# Refining a nanobody against a Roseimicrobium DUF479 protein

The target is a DUF479 domain-containing protein from Roseimicrobium, possibly just one domain of it: MNWLAHVHLSPPDVEFQLGNLLADVLRREPRGVMGPSFEAGRCCHAAIDRFTDTHPIVHRSKMRIIPSHRRYAGILVDMFYDHFLAKNWEQFHESTLRDFTRQFQAEATSRRHQLPEDGADLIEYLVREDRLYSYRKLDGIEAALQRMSLRLTARWKKTVRMQDAVAPVRLHGEEMEKDFLEFFPELMAYVASGEWWSARSARDAA

The starting binder is a 113-residue nanobody: DVQLQASGGGSVQAGGSLRLSCVASQNILAFLFMGWYRQVPGSQRERVALIMDDTIMYAGSVEGRFTISRDNAKNSIYLQMNNLKPEDSAVYYCRAFDDGTYWGQGTQVTVSS

The predicted pose of the binder on its target:
């Protein structure tokens, strides 16, 4: 799952939400520097990724990616699933996508001076771009994939064009959307169960 | 393995201009972001300007006076600093981030009244 899903699957606690959202950017940050809610969010992030990466429905969605791009299927399905979450938002949250993303962005901004610089910079970037809200349209996903592809092309010295996988989803995305709609309730139930947090209280994850 | 070299600092009078340069040892398009930071002795580093994809961000205190730019062919970013003020005096550092952070050596900027 990508940034929007990690914020959605968190309780309404901005410290937890930031830990979940920023886990990858801050993976080298020592544990115990941030507060307990942030650390719980970081653990939740890893649990979400493990559950998602090993799930049969997610594997089915990865196999729908065009063969030329299947080695990027993990990144692509994560991005497309965040799009489908945004598109179907009213099924999964009581607030509108606009109100939810606006509230999170305001609360995250108020905490940015308490974050390591890499996390604070990513938050400011996401807010300026209205990035989480932009996932409601495949154009927003395509733009994000194009930027990621430019960076990977430069890093690997090999042409990467993940944005080319968007056209098949525009034409035939209904089956992957059905996969998402089957999968996401299972992920929500898993996160809410607290199994990933078995040494600690499940009530802290709600 | 990533090396960043910052240069172009110096002494100027208030109202003057300077141009800082930062040269990276690798293709700068590989980074998620690059930027300029400054530090006065005894204080934390503060962000001055950042490029992340097509987005440019400035500190409020420098907006309208400073301009960050990049030249991909030279693996470089620049900071054009106009209408310099004594409070702009600091050591300036360039930074790059991909999945780790990299800092350049500082370059001193001194603005006299």
């Amino acid at each position: 799952m990508n940034w929007l899903a990690h914020v959605h699957l968190s309780p309404p606690d901005v410290e937890f939400q930031l830990g979940n959202l920023l886990a990858d950017v801050l993976r080298r940050e020592p544990r115990g520097v941030m507060g307990p809610s942030f650390e719980a969010g970081r653990c939740c992030h890893a649990a979400i990724d493990r559950f998602t990466d090993t799930h049969p429905i997610v594997h089915r969605s990865k196999m729908r990616i065009i063969p030329s791009h299947r080695r990027y299927a993990g990144i692509l399905v994560d991005m497309f699933y965040d799009h489908f979450l945004a598109k179907n938002w009213e099924q999964f949250h009581e607030s509108t996508l606009r109100d939810f993303t606006r509230q999170f962005q305001a609360e995250a901004t108020s905490r940015r001076h308490q974050l390591p610089e890499d996390g604070a910079d990513l938050i400011e970037y996401l807010v300026r771009e209205d990035r989480l809200y932009s996932y409601r349209k495949l154009d927003g996903i395509e733009a994000a994939l194009q930027r990621m592809s430019l960076r990977l092309t430069a890093r690997w010295k090999k042409t990467v064009r993940m944005q080319d996988a968007v056209a098949p989803v525009r034409l035939h995305g209904e089956e992957m959307e059905k996969d998402f709609l089957e999968f996401f309730p299972e992920l929500m139930a898993y996160v809410a169960s607290g199994e990933w947090w078995s040494a600690r209280s499940a009530r802290d994850a709600a | 393995d990533v090396q960043l070299q910052a240069s172009g600092g110096g002494s100027v009078q208030a109202g003057g201009s300077l141009r800082l340069s930062c040269v990276a040892s690798q293709n700068i398009l590989a980074f998620l972001f690059m930027g300029w930071y400054r530090q006065v002795p005894g204080s934390q580093r503060e962000r001055v300007a950042l490029i992340m994809d097509d987005t440019i961000m400035y500190a409020g205190s420098v907006e309208g006076r400073f301009t960050i730019s990049r030249d991909n062919a030279k693996n470089s970013i620049y900071l054009q600093m106009n209408n310099l003020k004594p409070e702009d005096s600091a050591v300036y550092y360039c930074r790059a981030f991909d999945d780790g952070t990299y800092w350049g050596q500082g370059t001193q900027v001194t603005v006299s009244s």

Numbering runs sequentially along each chain, without an antibody scheme. All structures and binding effects here are computed predictions, not measurements.

The nanobody sits on a largely helical, highly charged surface. Its CDR1 loop reaches the target's Arg151, Ala154 and Arg155, while CDR2 lies across Tyr125. Its Arg47 and Arg95 pair with target acids around Asp121, and two CDR3 aspartates meet the target's Arg155 and Arg27.

Each candidate alters only the nanobody and is compared with the parent sequence, the best design so far.

## 1. Leucine 50 to arginine

Leu50, in CDR2, rests against the target's Asp121. For this binder, arginine is predicted to hinder binding, and it is dropped. Arg50 forms salt bridges with the target's Asp121 and Glu124, but the pose shifts and the binder's Ala30 and Tyr37 lose hydrogen bonds. Since the binder's Arg47 already serves both acids, another positive charge may not repay the disruption.

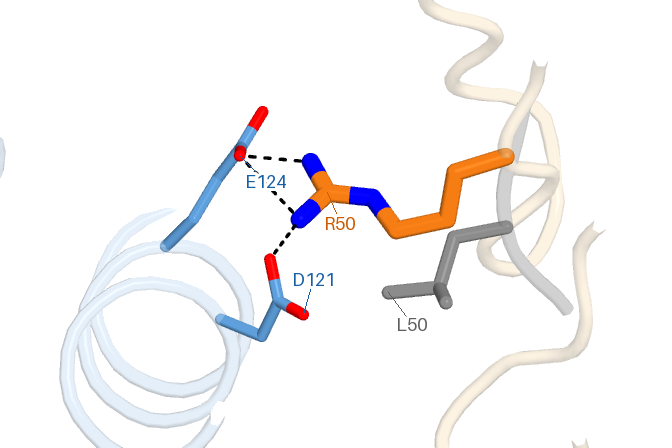
Leucine 50 to arginine near Asp121 and Glu124, with the old side chain gray, the new one orange and target residues blue. Throughout, dashed lines are the polar contacts of just the one model drawn; the text goes by what most predictions agree on, which may be fewer bonds.

## 2. Threonine 55 to proline, isoleucine 56 to leucine

In CDR2, Thr55 touches the target's Tyr125 and hydrogen-bonds to Glu129, while Ile56 grazes Arg128. The predicted verdict is much worse, and the pair is discarded. No reliable pose emerges. Proline lacks threonine's hydroxyl and constrains the backbone, though either replacement could be responsible.

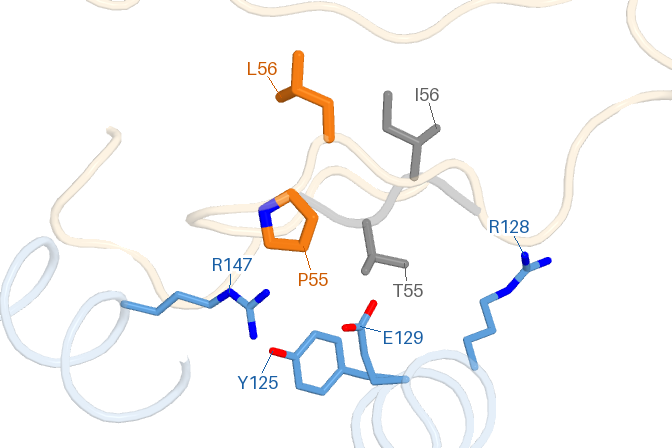
Both replacements laid onto the parent's pose, near target Tyr125, Arg128, Glu129 and Arg147.

## 3. Aspartate 99 to phenylalanine

Asp99, in CDR3, makes a salt bridge with the target's Arg27. Relative to the parent sequence, phenylalanine leaves the predicted association about the same and is not kept. The ring leans on the target's Asp24 and Val25, perhaps offsetting the lost charge pair.

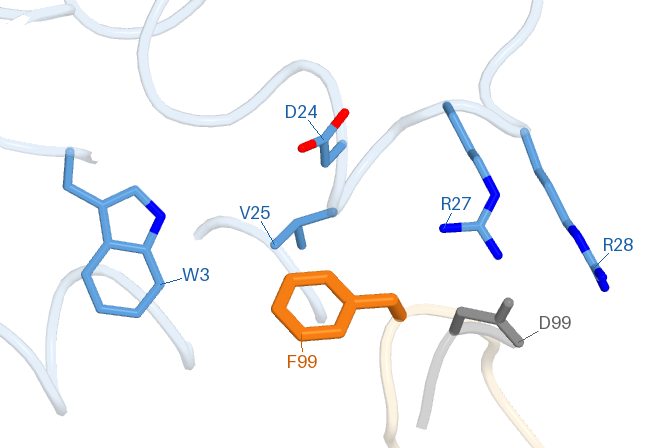
Aspartate 99 to phenylalanine, near target Asp24, Val25 and Arg27.

## 4. Methionine 52 to isoleucine, arginine 95 to valine

Met52 in CDR2 contacts the target's Tyr125, and Arg95 in CDR3 pairs with Asp118 and Asp121. The predicted affinity roughly equals that of the parent sequence, which stays. Ile52 still meets Tyr125, Val95 has no steady partner, and the binder's Phe33 reaches Asp118. Either those salt bridges add little or the changes cancel out.

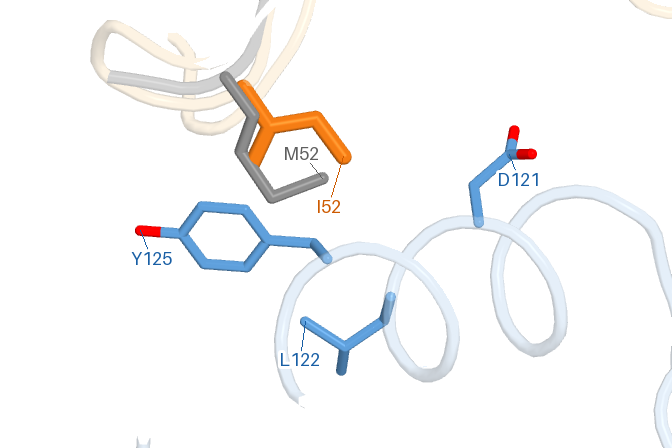
Methionine 52 to isoleucine, near target Asp121, Leu122 and Tyr125.

## 5. Leucine 32 to phenylalanine

Leu32, in CDR1, lies against the target's Arg151. This is probably a neutral change in predicted binding, and it is set aside. Phe32 adds contacts with the target's Leu122 and Tyr125, but the binder's Ala30 loses its backbone hydrogen bond to Arg155, possibly erasing the benefit.

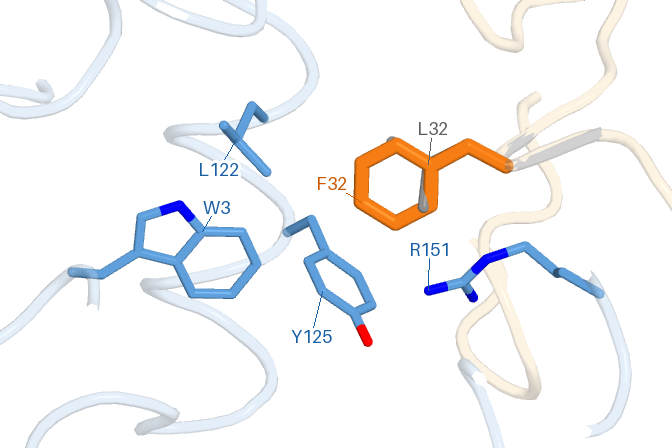
Leucine 32 to phenylalanine, near target Leu122, Tyr125 and Arg151.

## 6. Aspartate 99 to asparagine

This replacement removes the charge that pairs Asp99 with the target's Arg27. For this binder, it is predicted to be binding-neutral, so aspartate remains. Asn99 hydrogen-bonds to Arg27 and makes a backbone hydrogen bond with the target's Arg28. As with phenylalanine, the charge looks dispensable.

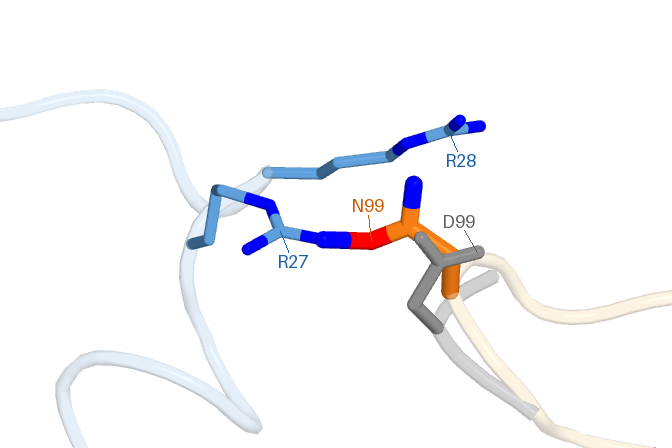
Aspartate 99 to asparagine, near target Arg27 and Arg28.

## 7. Leucine 32 to glutamate, threonine 55 to isoleucine

Leu32 touches the target's Arg151, and Thr55 engages Tyr125 and Glu129. The prediction comes out far worse, and neither is retained. The complex cannot be placed with confidence. A charge near the target's greasy Leu122 could be costly, as could losing Thr55's hydroxyl.

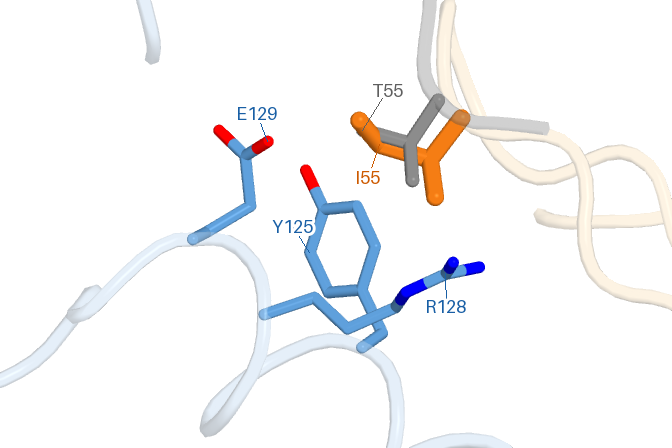
Threonine 55 to isoleucine, near target Tyr125, Arg128 and Glu129.

## 8. Leucine 50 to tyrosine

Leu50's partner is the target's Asp121. Relative to the parent sequence, tyrosine greatly weakens the predicted association and is rejected. The pose becomes uncertain. Together with arginine, this suggests little room for a larger side chain.

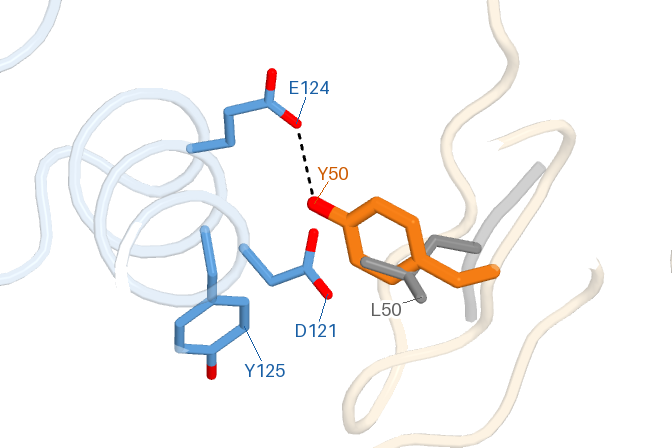
Leucine 50 to tyrosine, near target Asp121, Glu124 and Tyr125.

## 9. Threonine 101 to aspartate

Thr101, in CDR3, only brushes the target's Asp118. The predicted affinity with aspartate exceeds that of the parent sequence, making this the new parent. Asp101 just grazes the target's Arg28. Elsewhere, the binder's Arg47 gains a backbone hydrogen bond with Glu117 and its Asp53 pairs with Arg131, while its Tyr37 and Phe97 lose contacts. Nothing at position 101 clearly explains the gain.

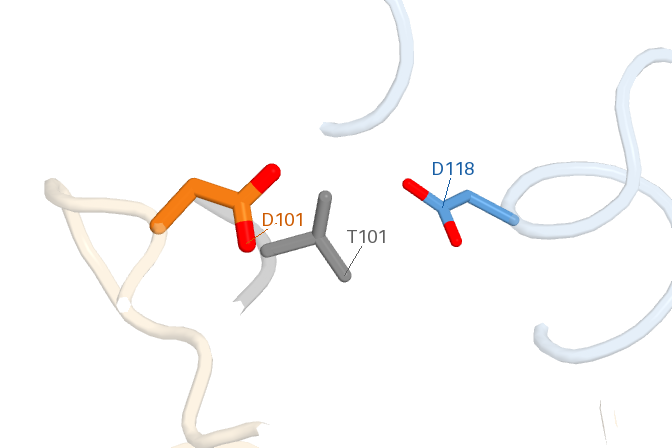
Threonine 101 to aspartate, near target Asp118.

## 10. Alanine 30 to aspartate, phenylalanine 97 to methionine

Ala30 in CDR1 nestles against the target's Ala154 and Arg155, with a backbone hydrogen bond to the latter. Phe97 in CDR3 touches Val25. This is probably a much worse binder, by prediction, and is dropped. No dependable pose results. Aspartate may crowd alanine's spot, or the ring may be missed.

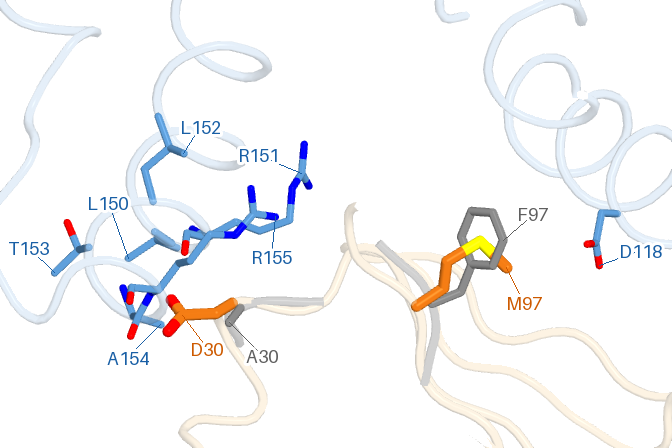
Both replacements laid onto the parent's pose, near target Asp118, Ala154 and Arg155.

## 11. Leucine 32 to phenylalanine

With Asp101 in place, Leu32 makes only glancing contact with the target's Arg151. For this binder, phenylalanine is predicted to help binding and is carried forward. The ring spans the target's Leu122 and Arg151. The binder's Met52 also reaches Asp121 and its Asp98 gains a backbone hydrogen bond with Arg27, though its Asp53 releases Arg131. This replacement was neutral before, so it may be filling a gap particular to this parent.

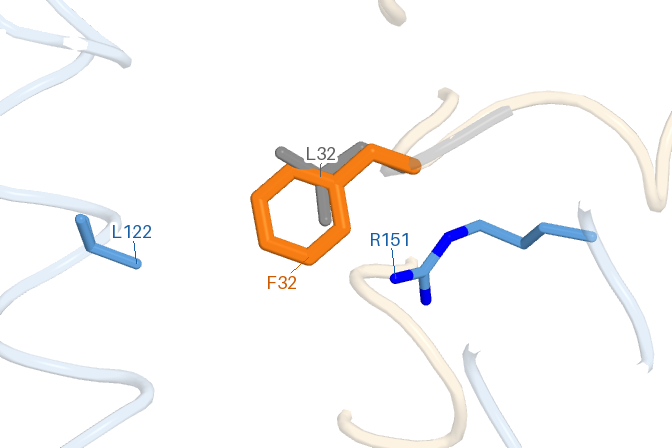
Leucine 32 to phenylalanine, near target Leu122 and Arg151.

## 12. Phenylalanine 97 to leucine

Phe97 sits against the target's Val25. The predicted result is far worse, so phenylalanine stays. Leu97 holds no lasting contact, and neighboring Asp98 loses its links to the target's Arg27 and Arg155. The ring probably both reaches the target and positions CDR3.

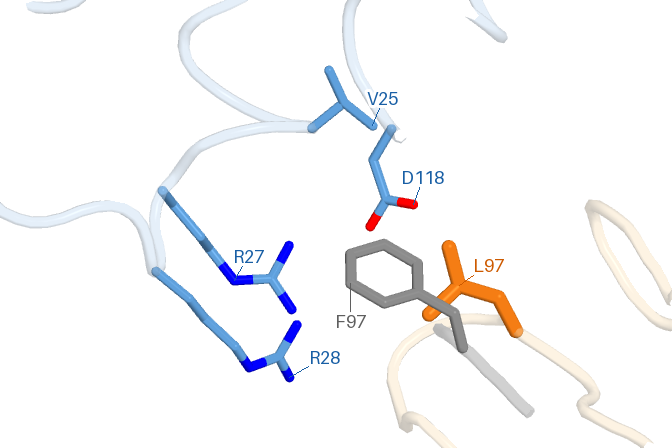
Phenylalanine 97 to leucine, near target Val25, Arg27, Arg28 and Asp118.

## 13. Methionine 52 to isoleucine, methionine 57 to leucine

Met52 touches the target's Asp121, Leu122 and Tyr125, while Met57, also in CDR2, covers Glu124, Tyr125 and Arg128. Relative to the parent sequence, the pair strengthens the predicted association and is adopted. Ile52 keeps Asp121 and Tyr125, and Leu57 meets Asp121, Glu124 and Arg128. The binder's Phe32 now reaches Tyr125, and its Phe33 reaches Val25 and Leu122. Shorter, branched side chains may let these rings settle closer, but neither replacement can be credited alone.

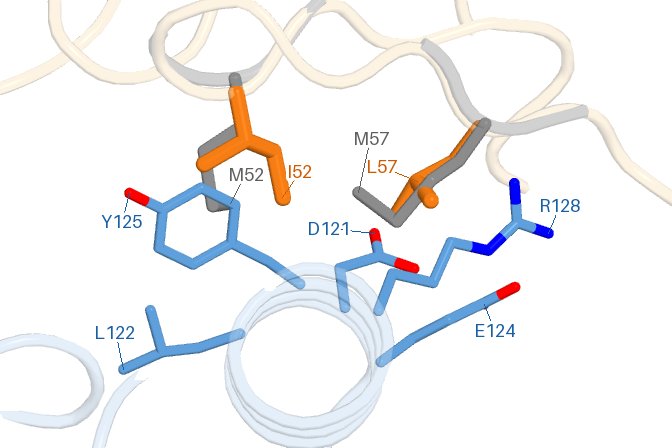
Methionine 52 to isoleucine and methionine 57 to leucine, near target Asp121, Glu124, Tyr125 and Arg128.

## 14. Phenylalanine 31 to methionine, leucine 50 to glutamine

Phe31 in CDR1 skims the target's Arg151, and Leu50 contacts Asp121. The predicted affinity falls far short of the parent's, and both are discarded. No trustworthy pose appears. Position 50 may need a compact nonpolar residue, though losing Phe31 could also matter.

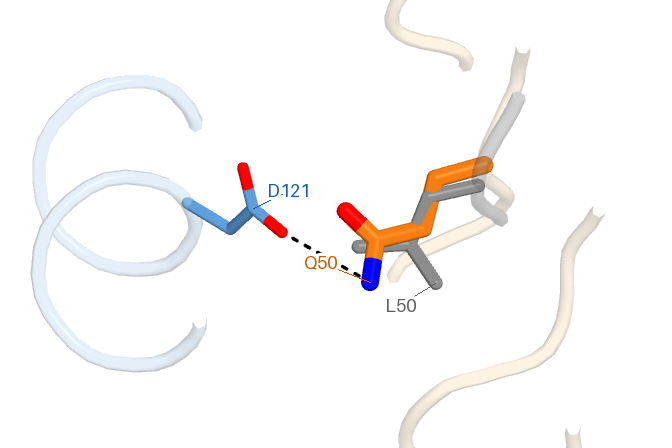
Leucine 50 to glutamine, near target Asp121.

## 15. Isoleucine 56 to valine, arginine 95 to isoleucine

Ile56 makes a backbone hydrogen bond with the target's Arg128, and Arg95 pairs with Asp118. This is expected to be a much worse binder and is not kept. Its placement is unresolved. Arg95 was replaced earlier without net cost, in a different parent, so the lost salt bridge may not be the explanation.

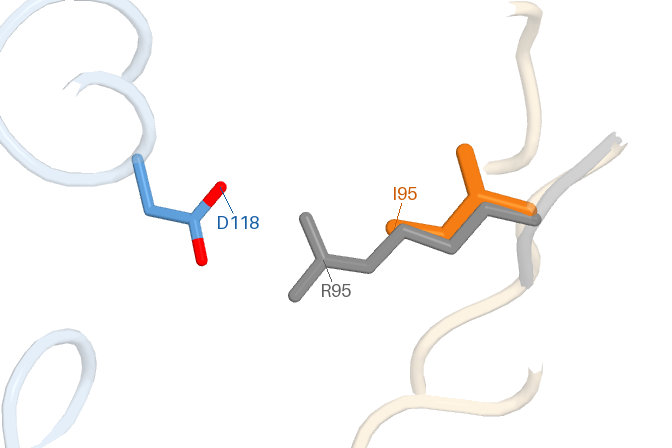
Arginine 95 to isoleucine laid onto the parent's pose, near target Asp118.

## 16. Asparagine 27 to lysine, phenylalanine 31 to glutamate

In CDR1, Asn27 touches the target's Ala154, and Phe31 lightly meets Arg151. For this binder, the pair is predicted to hinder binding severely and is rejected. The pose is again unreliable. Lysine could be repelled by the target's arginines, or Phe31 may support the loop's shape.

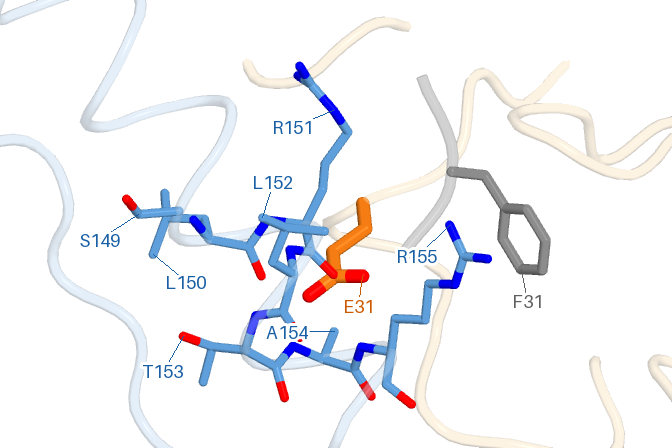
Phenylalanine 31 to glutamate laid onto the parent's pose, near target Arg151, Ala154 and Arg155.

## 17. Aspartate 54 to tryptophan

Asp54, in CDR2, hardly contacts the target's Arg147. In a word, the prediction is neutral, and the parent sequence stands. Trp54 lies against the target's Arg147 and Leu150, but the added contact brings no evident benefit.

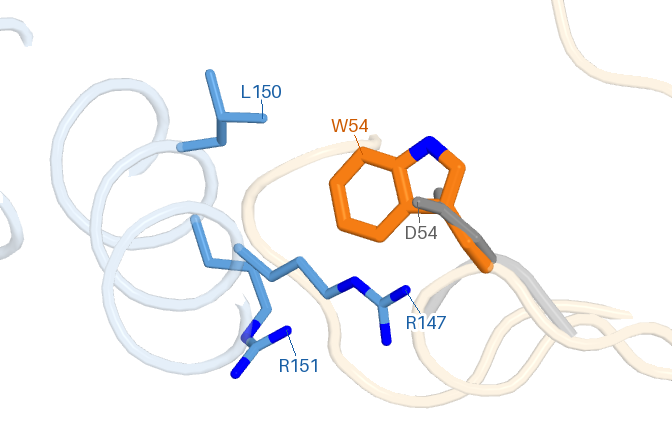
Aspartate 54 to tryptophan, near target Arg147, Leu150 and Arg151.

## What this target wants

The best design is candidate 13: DVQLQASGGGSVQAGGSLRLSCVASQNILAFFFMGWYRQVPGSQRERVALIIDDTILYAGSVEGRFTISRDNAKNSIYLQMNNLKPEDSAVYYCRAFDDGDYWGQGTQVTVSS

It carries Phe32, Ile52, Leu57 and Asp101, has a confidently modelled interface, and is predicted to bind far better than the start.

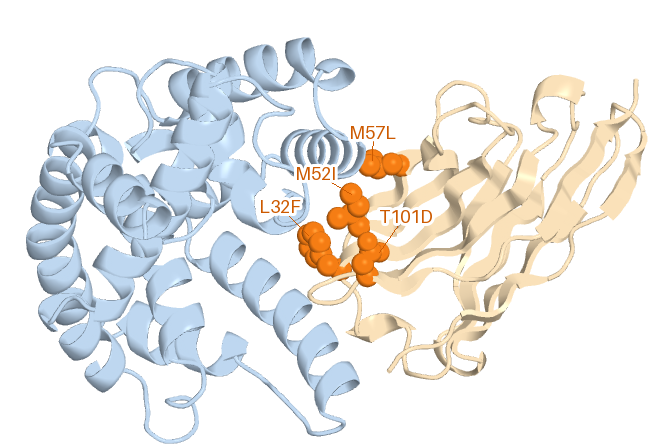
The final complex, with the target pale blue, the binder pale orange and changed side chains as orange spheres.

The predictions favor a nonpolar center over the target's Val25 and its Asp121 to Arg128 stretch. The binder supplies rings at 32, 33 and 97, leucine at 50, and branched side chains at 52 and 57.

Polar contacts surround that center. The binder's Arg47 and Arg95 meet the target's acids, its Asp53 and Asp98 meet arginines, and its Thr55 hydrogen-bonds to Glu129. Aspartate is favored at binder position 101 despite little contact, while 54 and 99 tolerate very different side chains.

The predictions argue against enlarging the binder's Leu50, even to gain salt bridges, and against swapping Phe97's ring for leucine. Its Asn27, Ala30, Phe31, Thr55 and Ile56 also deserve caution, although they fared badly only in paired replacements.